Researcher: The target is the macrolide export ATP-binding/permease protein MacB.

Target sequence: MHALAGINLNLTRGSFNVVMGPSGSGKSTLLYLLGGLDWPTSGAIEVDGEAVAGMDENDLAVYRRTRIGFIFQAFNLVGSMTALENVAFPLRFAGITPAERQKRALEVLEQVGLADRVQHKPIELSGGQQQRVAIARALINNPSLILADEPTGNLDSVSGYAIMQLLSQLQQAGKTILVATHDPRMLTFASNVIYLMDGIVVSEQDYQESIQQPIIQQGGRL

Starting minibinder: MLTREELEKKAKERAKEVLKEKGLKVENLEIKVAEDGDEAPVMITFILIETKSFNLQVFTIPRR

The two are predicted to dock like this:
């Protein structure tokens, strides 16, 4: 894993933050650090006024449990479980009764537009619907920070845009959003953009130059 | 009924079996187990070494 030395980041409450970068740029590593899944090599990271880099294991466990909802490019749904069961699964670790788990999962599934699909298994759902189930699961513990790693990477253009809109709606409802992506359409929703190349924050201009190549012309432009 | 300590040991063993069966080489493996009636739900999280991506797997084990 490439070190993200010297990166200083402050996520403003209620903001929509986008980390742009190609594969291998360090954007997933940044999400893991923010989510308390790895220790930073150096630098300072704050979320909601808390310094993540200074937390011990107990603080990180509380932080992850109470503050973080994670959304992945791979949906990570259990194929043998319904949407309702997938969304409710984290509540089994909280000692919540089956009836209360079902009630909460239904409410969150309605929030993501899947009230009519609660008994469907992943094989019966489109990719966009599976991602909505995964988002609902990430929301079930009422996190304040949502971390999304390429959340539209496995979706067609229309479904991907609908997921971007859903994330924007969560931000408008008070969630802090951070999305790691290379899809420039996500920038439409961003209040803050961070460009990463090879583990280093770069300017927008340097980023654009690094992802484009000059075209050698045989008499004209292509 | 298995004790909490016994469940944690079985969950760790099952997590290793699941990762081996899937051919996954991982780092930062974290294992959580709970008690829920006759089942012990298990959640594992990890980073795949090959892709550096975060992953989650879930399963249950019996409490008996």
């Amino acid at each position: 894993m490439h070190a993200l030395a010297g990166i200083n980041l402050n996520l403003t409450r209620g903001s929509f933050n986008v980390v742009m970068g190609p594969s291998g740029s360090g954007k997933s590593t940044l999400l893991y650090l923010l989510g308390g899944l790895d220790w930073p090599t150096s630098g300072a990271i704050e979320v909601d006024g808390e310094a993540v880099a200074g937390m011990d294991e107990n603080d990180l466990a509380v932080y992850r449990r109470t503050r973080i909802g994670f959304i992945f490019q791979a949906f990570n749904l259990v194929g043998s479980m319904t949407a309702l069961e997938n969304v409710a699964f984290p509540l089994r670790f909280a000692g919540i009764t089956p009836a209360e788990r079902q009630k909460r999962a239904l409410e969150v599934l309605e929030q993501v537009g899947l009230a009519d699909r609660v008994q469907h298994k992943p094989i019966e759902l489109s990719g966009g619907q599976q991602q909505r189930v995964a988002i609902a699961r990430a929301l079930i513990n009422n996190p304040s920070l949502i971390l999304a790693d390429e959340p539209t990477g496995n979706l067609d253009s229309v479904s991907g845009y609908a997921i971007m809109q859903l994330l924007s709606q969560l931000q408008q409802a008070g969630k802090t959003i951070l999305v790691a992506t290379h899809d420039p359409r996500m920038l439409t929703f961003a209040s803050n953009v961070i460009y990463l190349m090879d583990g280093i924050v770069v300017s927008e201009q340097d980023y654009q130059e690094s992802i484009q190549q000059p075209i050698i012309q045989q008499g004209g432009r292509l | 009924m298995l004790t909490r300590e016994e469940l944690e040991k079985k969950a760790k063993e099952r997590a290793k079996e699941v990762l081996k069966e899937k051919g996954l080489k991982v780092e930062n493996l974290e294992i959580k187990v709970a008690e829920d009636g006759d089942e012990a739900p298990v959640m594992i999280t990890f980073i795949l070494i090959e892709t550096k991506s975060f992953n989650l797997q879930v399963f249950t084990i019996p409490r008996r």

Modeller: Every structure and binding outcome here is a computed prediction, not a measurement.

Researcher: How does E30R, in the binder's first strand, compare with the start?

Modeller: It comes out far ahead in the prediction and becomes the template, the design on which further replacements are made. E30 forms a salt bridge with target R64. R30 pairs with target E57 instead, and also lies against target L37 and hydrogen bonds to its backbone. Elsewhere, binder N28 gains a hydrogen bond and packing with target Y32, and binder D36 gains a backbone hydrogen bond with target R92.

These gains apparently outweigh the costs: R30 sits near the like charge of R64, binder E39 loses its salt bridge to R92, and binder F54 loses a backbone hydrogen bond to Y32.

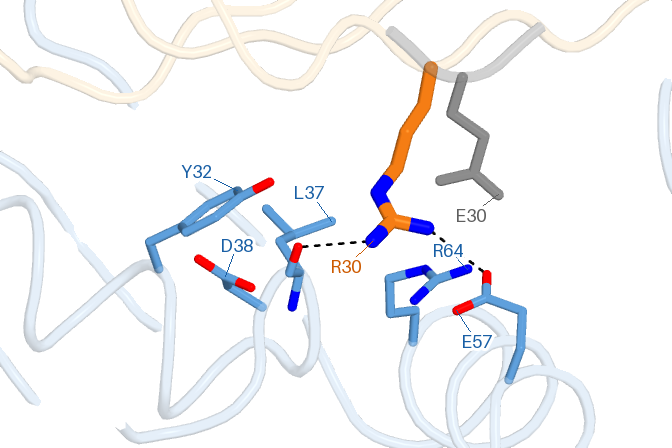
E30R is shown with the old side chain in gray, the new one in orange, and target Y32, L37, E57 and R64 in blue. Dashes in these pictures mark polar contacts in a single prediction; the text follows the consensus of the predictions, so the two can differ.

Researcher: What about D36Y, in the loop after that strand?

Modeller: By the model, this variant is far less likely to bind. D36 forms salt bridges with target R92 and R101, both on helices, besides its backbone hydrogen bond to R92. With tyrosine, the binder has no reliable placement, so the new contacts are unknown. A bulky, neutral ring is probably a poor substitute for a small carboxylate beside those arginines.

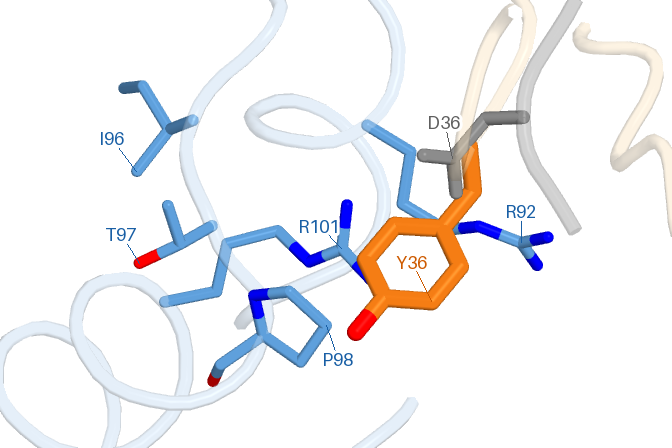
D36Y is laid onto the template's pose, near target R92, P98 and R101.

Researcher: And P41V in the second strand, together with F54N in the third?

Modeller: The pair is predicted to destabilize the complex greatly. P41 rests against target F89, R92 and F93, and valine misses F89. F54 nestles among target Y32, L37, F70 and F72, while the smaller, polar asparagine reaches only Y32 and F72. The binder also shifts, losing the hydrogen bond from its N28 to Y32 and the backbone bonds from its D36 and E39 to R92. Poorer hydrophobic packing is a plausible cause, but neither replacement can be singled out.

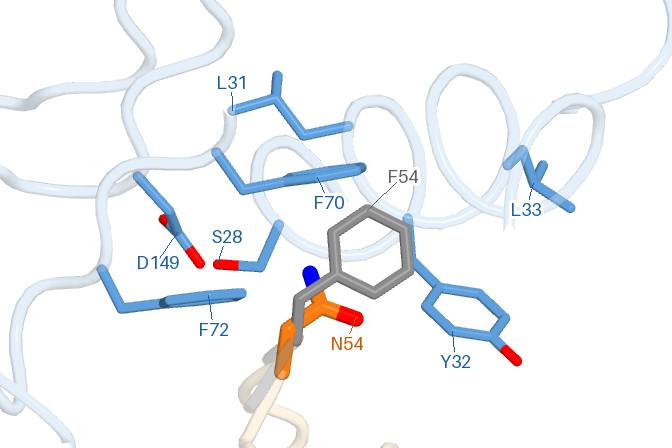
F54N is shown among target residues including Y32, F70, F72 and D149.

Researcher: What does I47V do in the second strand?

Modeller: Expected affinity is about the same, and the template keeps I47. Both side chains contact target Y32. Valine is also branched and hydrophobic, just one carbon smaller, and that carbon seems to matter little here.

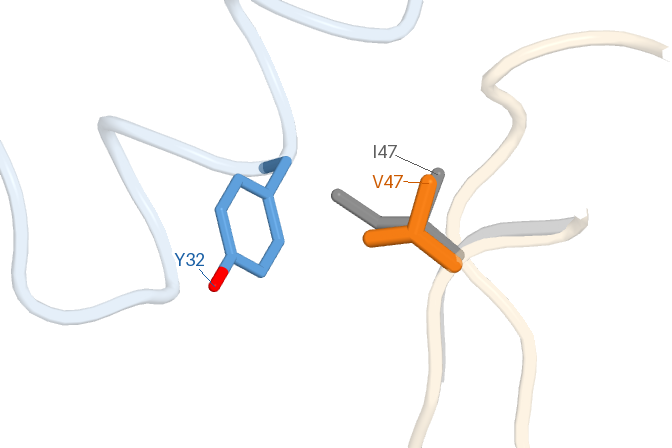
I47V is shown beside target Y32.

Researcher: Suppose I47M is combined with K52R, in the third strand.

Modeller: That variant comes out roughly level in the prediction, and neither replacement is kept. Methionine preserves the contact with target Y32, which suggests that several nonpolar shapes can serve there. K52 lies against target M1, whereas arginine keeps the positive charge but only grazes target S28 and T29.

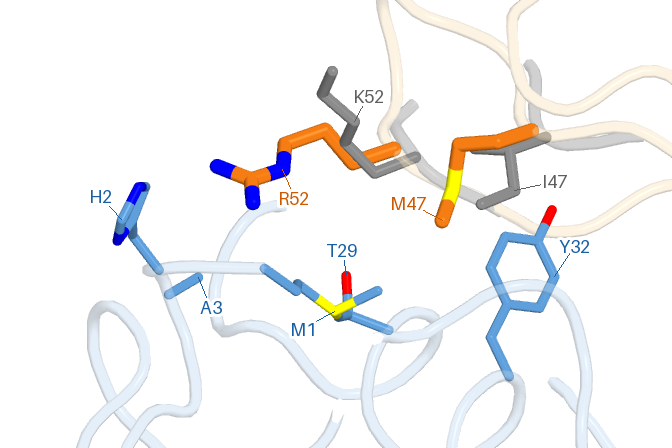
K52R and I47M are shown with target M1, T29 and Y32.

Researcher: How does P41D fare on its own?

Modeller: It is expected to reduce affinity sharply. Proline offers a nonpolar ring to target F89, R92 and F93, and the aspartate variant gives no trustworthy arrangement to compare. Although R92 could in principle pair with an acid, putting a charge against the phenylalanines probably costs more. Proline's rigid backbone may matter too, since the valine variant also gives that up.

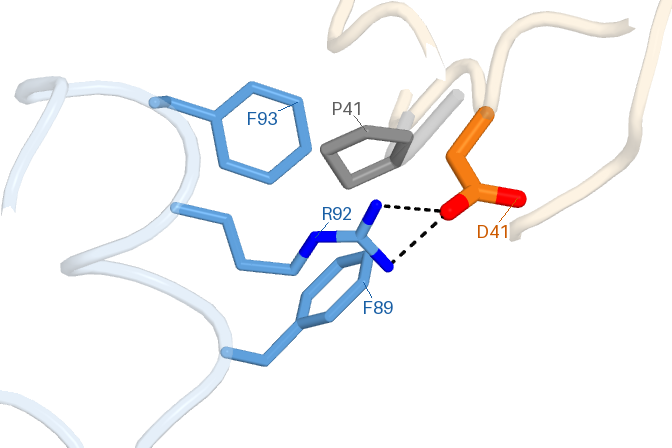
P41D is shown with target F89, R92 and F93.

Researcher: What happens with V58S, in the third strand?

Modeller: It is predicted to stabilize the complex, and it joins E30R in the template. V58 touches target V78 and F89, while serine touches only F89. Binder N28 also stops packing against target Y32. A small polar side chain is evidently acceptable here, but these contacts do not explain the gain.

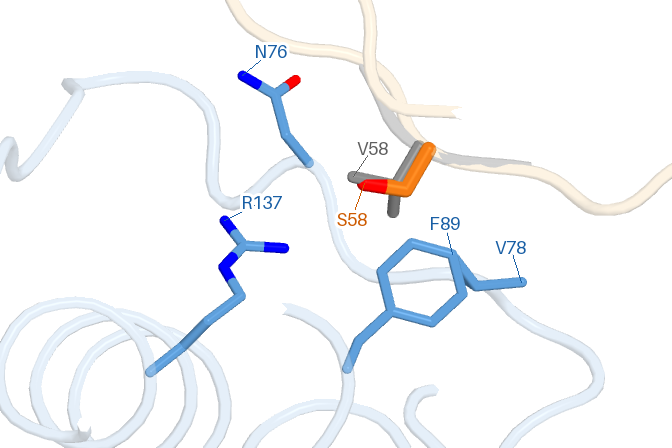
V58S is shown with target N76, V78, F89 and R137.

Researcher: And L56D, along the same strand?

Modeller: It falls far behind the template in the prediction. L56 leans on target F72 and makes a backbone hydrogen bond with target N76, both loop residues. The aspartate variant cannot be placed with confidence. My inference is that a carboxylate would have to shed water beside the aromatic ring and get little in return.

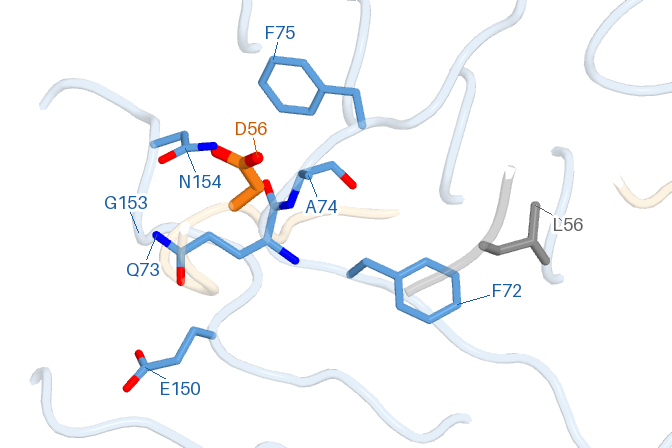
L56D is overlaid on the template's pose, with target F72, F75, E150 and N154.

Researcher: What about D36N in the loop, with M43T in the second strand?

Modeller: Together they make binding much less likely, by the model. In the template, D36 pairs with target R92 and R101, and M43 spreads across target F89, P90 and F93. The variant's position is too uncertain to read contacts from. Asparagine keeps aspartate's size without its charge, and threonine lacks methionine's long nonpolar reach, so either or both could be responsible.

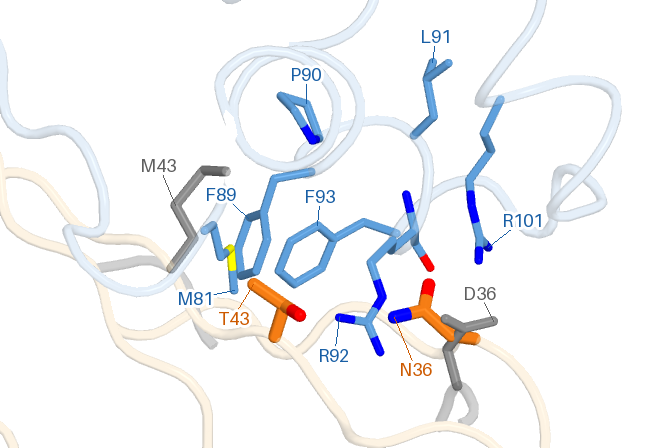
D36N and M43T are laid onto the template's pose, with target F89, P90, R92, F93 and R101.

Researcher: How do A34G in the first strand and T60V in the third do together?

Modeller: A large drop in affinity is expected, and no dependable complex emerges. In the template, A34 meets target F93 and T60 meets target F89. Glycine removes a methyl group and tends to loosen a strand, while valine exchanges threonine's hydroxyl for a methyl. This variant cannot separate the two effects.

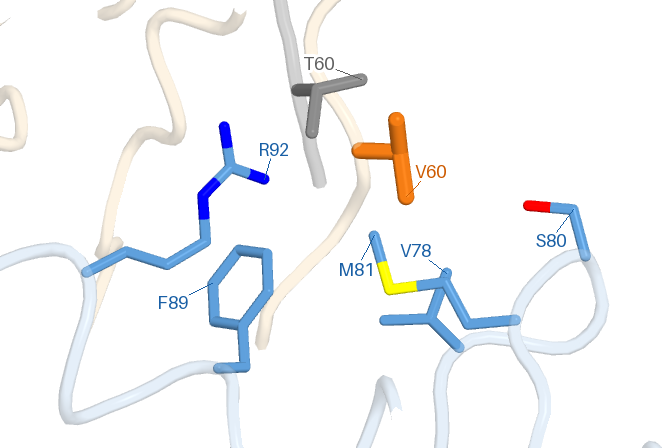
T60V is superimposed on the template's pose, near target M81, F89 and R92.

Researcher: What does A34N do alone?

Modeller: It is predicted to destabilize the complex severely. Alanine's methyl group sits against target F93, and with asparagine the binder's placement becomes unreliable. A larger, polar group may fit that spot badly. Taken with the glycine variant, this suggests a preference for a small nonpolar side chain.

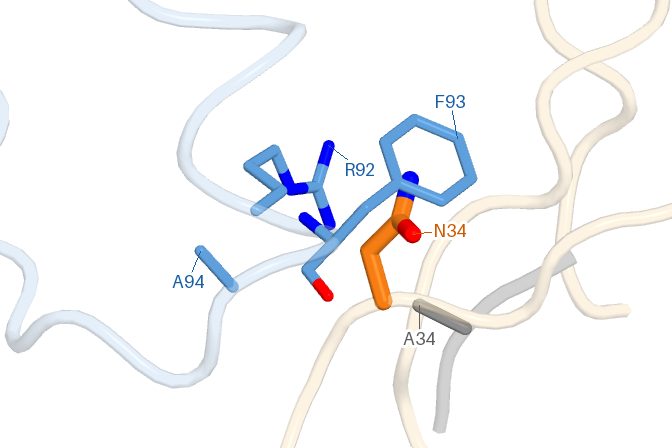
A34N is laid onto the template's pose, beside target R92, F93 and A94.

Researcher: Back in the loop, what is the result of D36L?

Modeller: It comes out far behind in the prediction, without a credible bound position. Leucine cannot reproduce aspartate's salt bridges to target R92 and R101. Tyrosine, asparagine and leucine differ in size and polarity but all lack the negative charge, making its loss the simplest shared explanation, although asparagine comes with a second replacement.

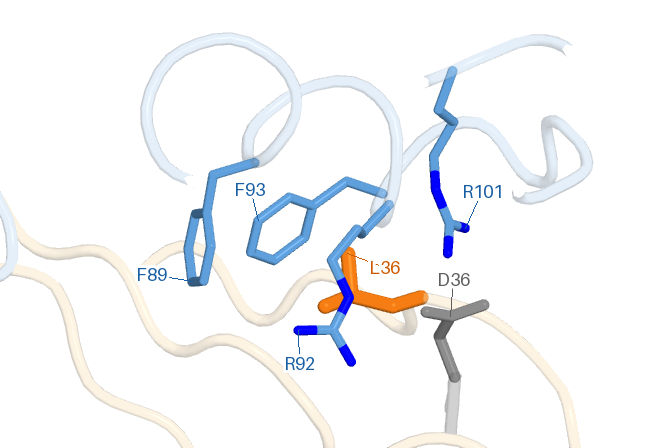
D36L is overlaid on the template's pose, with target F89, R92, F93 and R101.

Researcher: And V33L, in the first strand?

Modeller: The model makes this variant far less likely to bind. V33 only brushes target F93, and the leucine variant has no reliable docking position, so the contacts leave the size of the effect unexplained. Valine favors strands more than leucine does, and it may be supporting the binder's own fold.

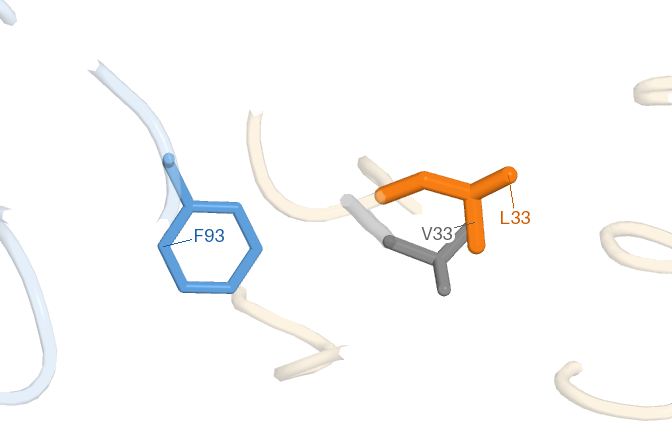
V33L is laid onto the template's pose, next to target F93.

Researcher: What about K32L in the first strand, with L56S in the third?

Modeller: The pair is expected to enhance affinity, and both enter the template. L32 lies against target F93, as K32 does. S56 retains leucine's contact with target F72 and its backbone hydrogen bond to target N76. Binder M43 loses contact with target P90.

Leucine may suit the F93 ring better than a charged lysine, but no new contact accounts for the gain, and neither replacement can take the credit alone. Position 56 does accept a small polar residue here, which points to charge as the likelier trouble with L56D.

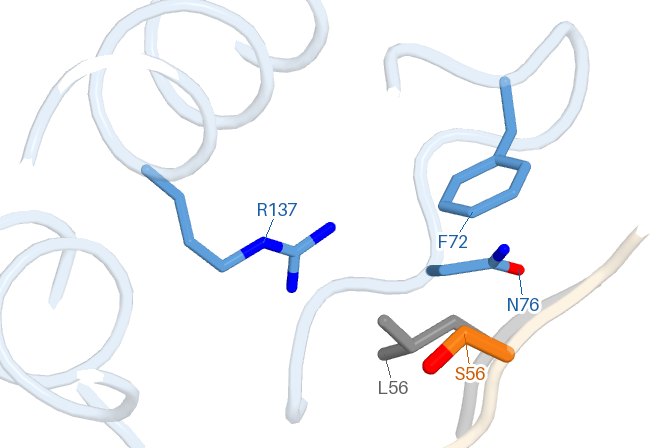
L56S is shown with target F72, N76 and R137.

Researcher: How does T60V do by itself on this template?

Modeller: Predicted stability is essentially unchanged, so T60 stays. Either side chain rests on target F89. Binder E39 gains a salt bridge to target R92, while binder D36 and E39 lose their backbone hydrogen bonds to it, changes that may offset each other. This makes A34G the likelier cause of the loss when paired with T60V, though the templates differ.

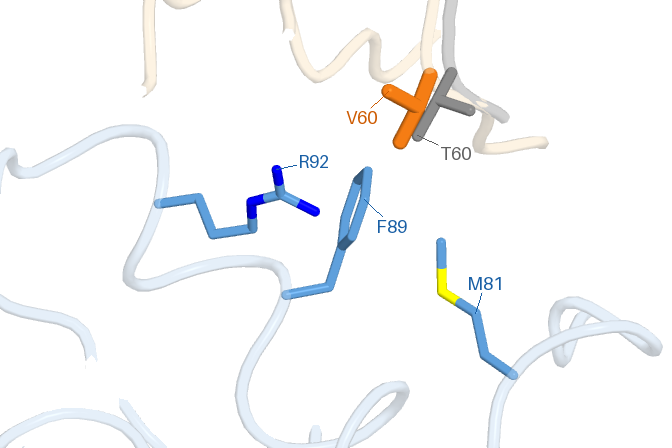
T60V is shown with target M81, F89 and R92.

Researcher: Which design is best overall?

Modeller: The one carrying E30R, K32L, L56S and V58S. It comes out far ahead of the start in the prediction, with a confidently modelled interface.

Final sequence: MLTREELEKKAKERAKEVLKEKGLKVENLRILVAEDGDEAPVMITFILIETKSFNSQSFTIPRR

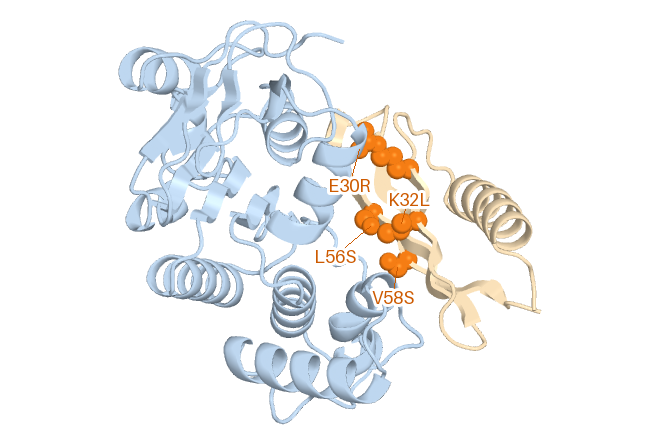
The whole final complex is shown with the target in pale blue, the binder in pale orange, and the side chains that differ from the start as orange spheres.

Researcher: What does this target want from a binder?

Modeller: The predictions favor nonpolar cover for two aromatic patches. Binder L32, A34, P41 and M43 gather around target F93, with P41, S58 and T60 meeting nearby F89. At the other patch, binder F54 sits among target Y32, L37, F70 and F72, with a nonpolar residue at binder position 47 also against Y32. The third strand adds hydrogen bonds, from binder K52 and S53 to target Y32 through the backbone, and from binder N55 and S56 to target N76.

They also favor matched charges: aspartate at binder position 36 for target R92 and R101, and arginine at binder position 30 for target E57. Serine suffices at binder positions 56 and 58, and positions 47 and 60 tolerate conservative replacements. On the binder, the predictions argue against neutralizing D36, placing aspartate at 41 or 56, exchanging V33 for leucine, moving away from alanine at 34, or giving up the rings of P41 and F54 together.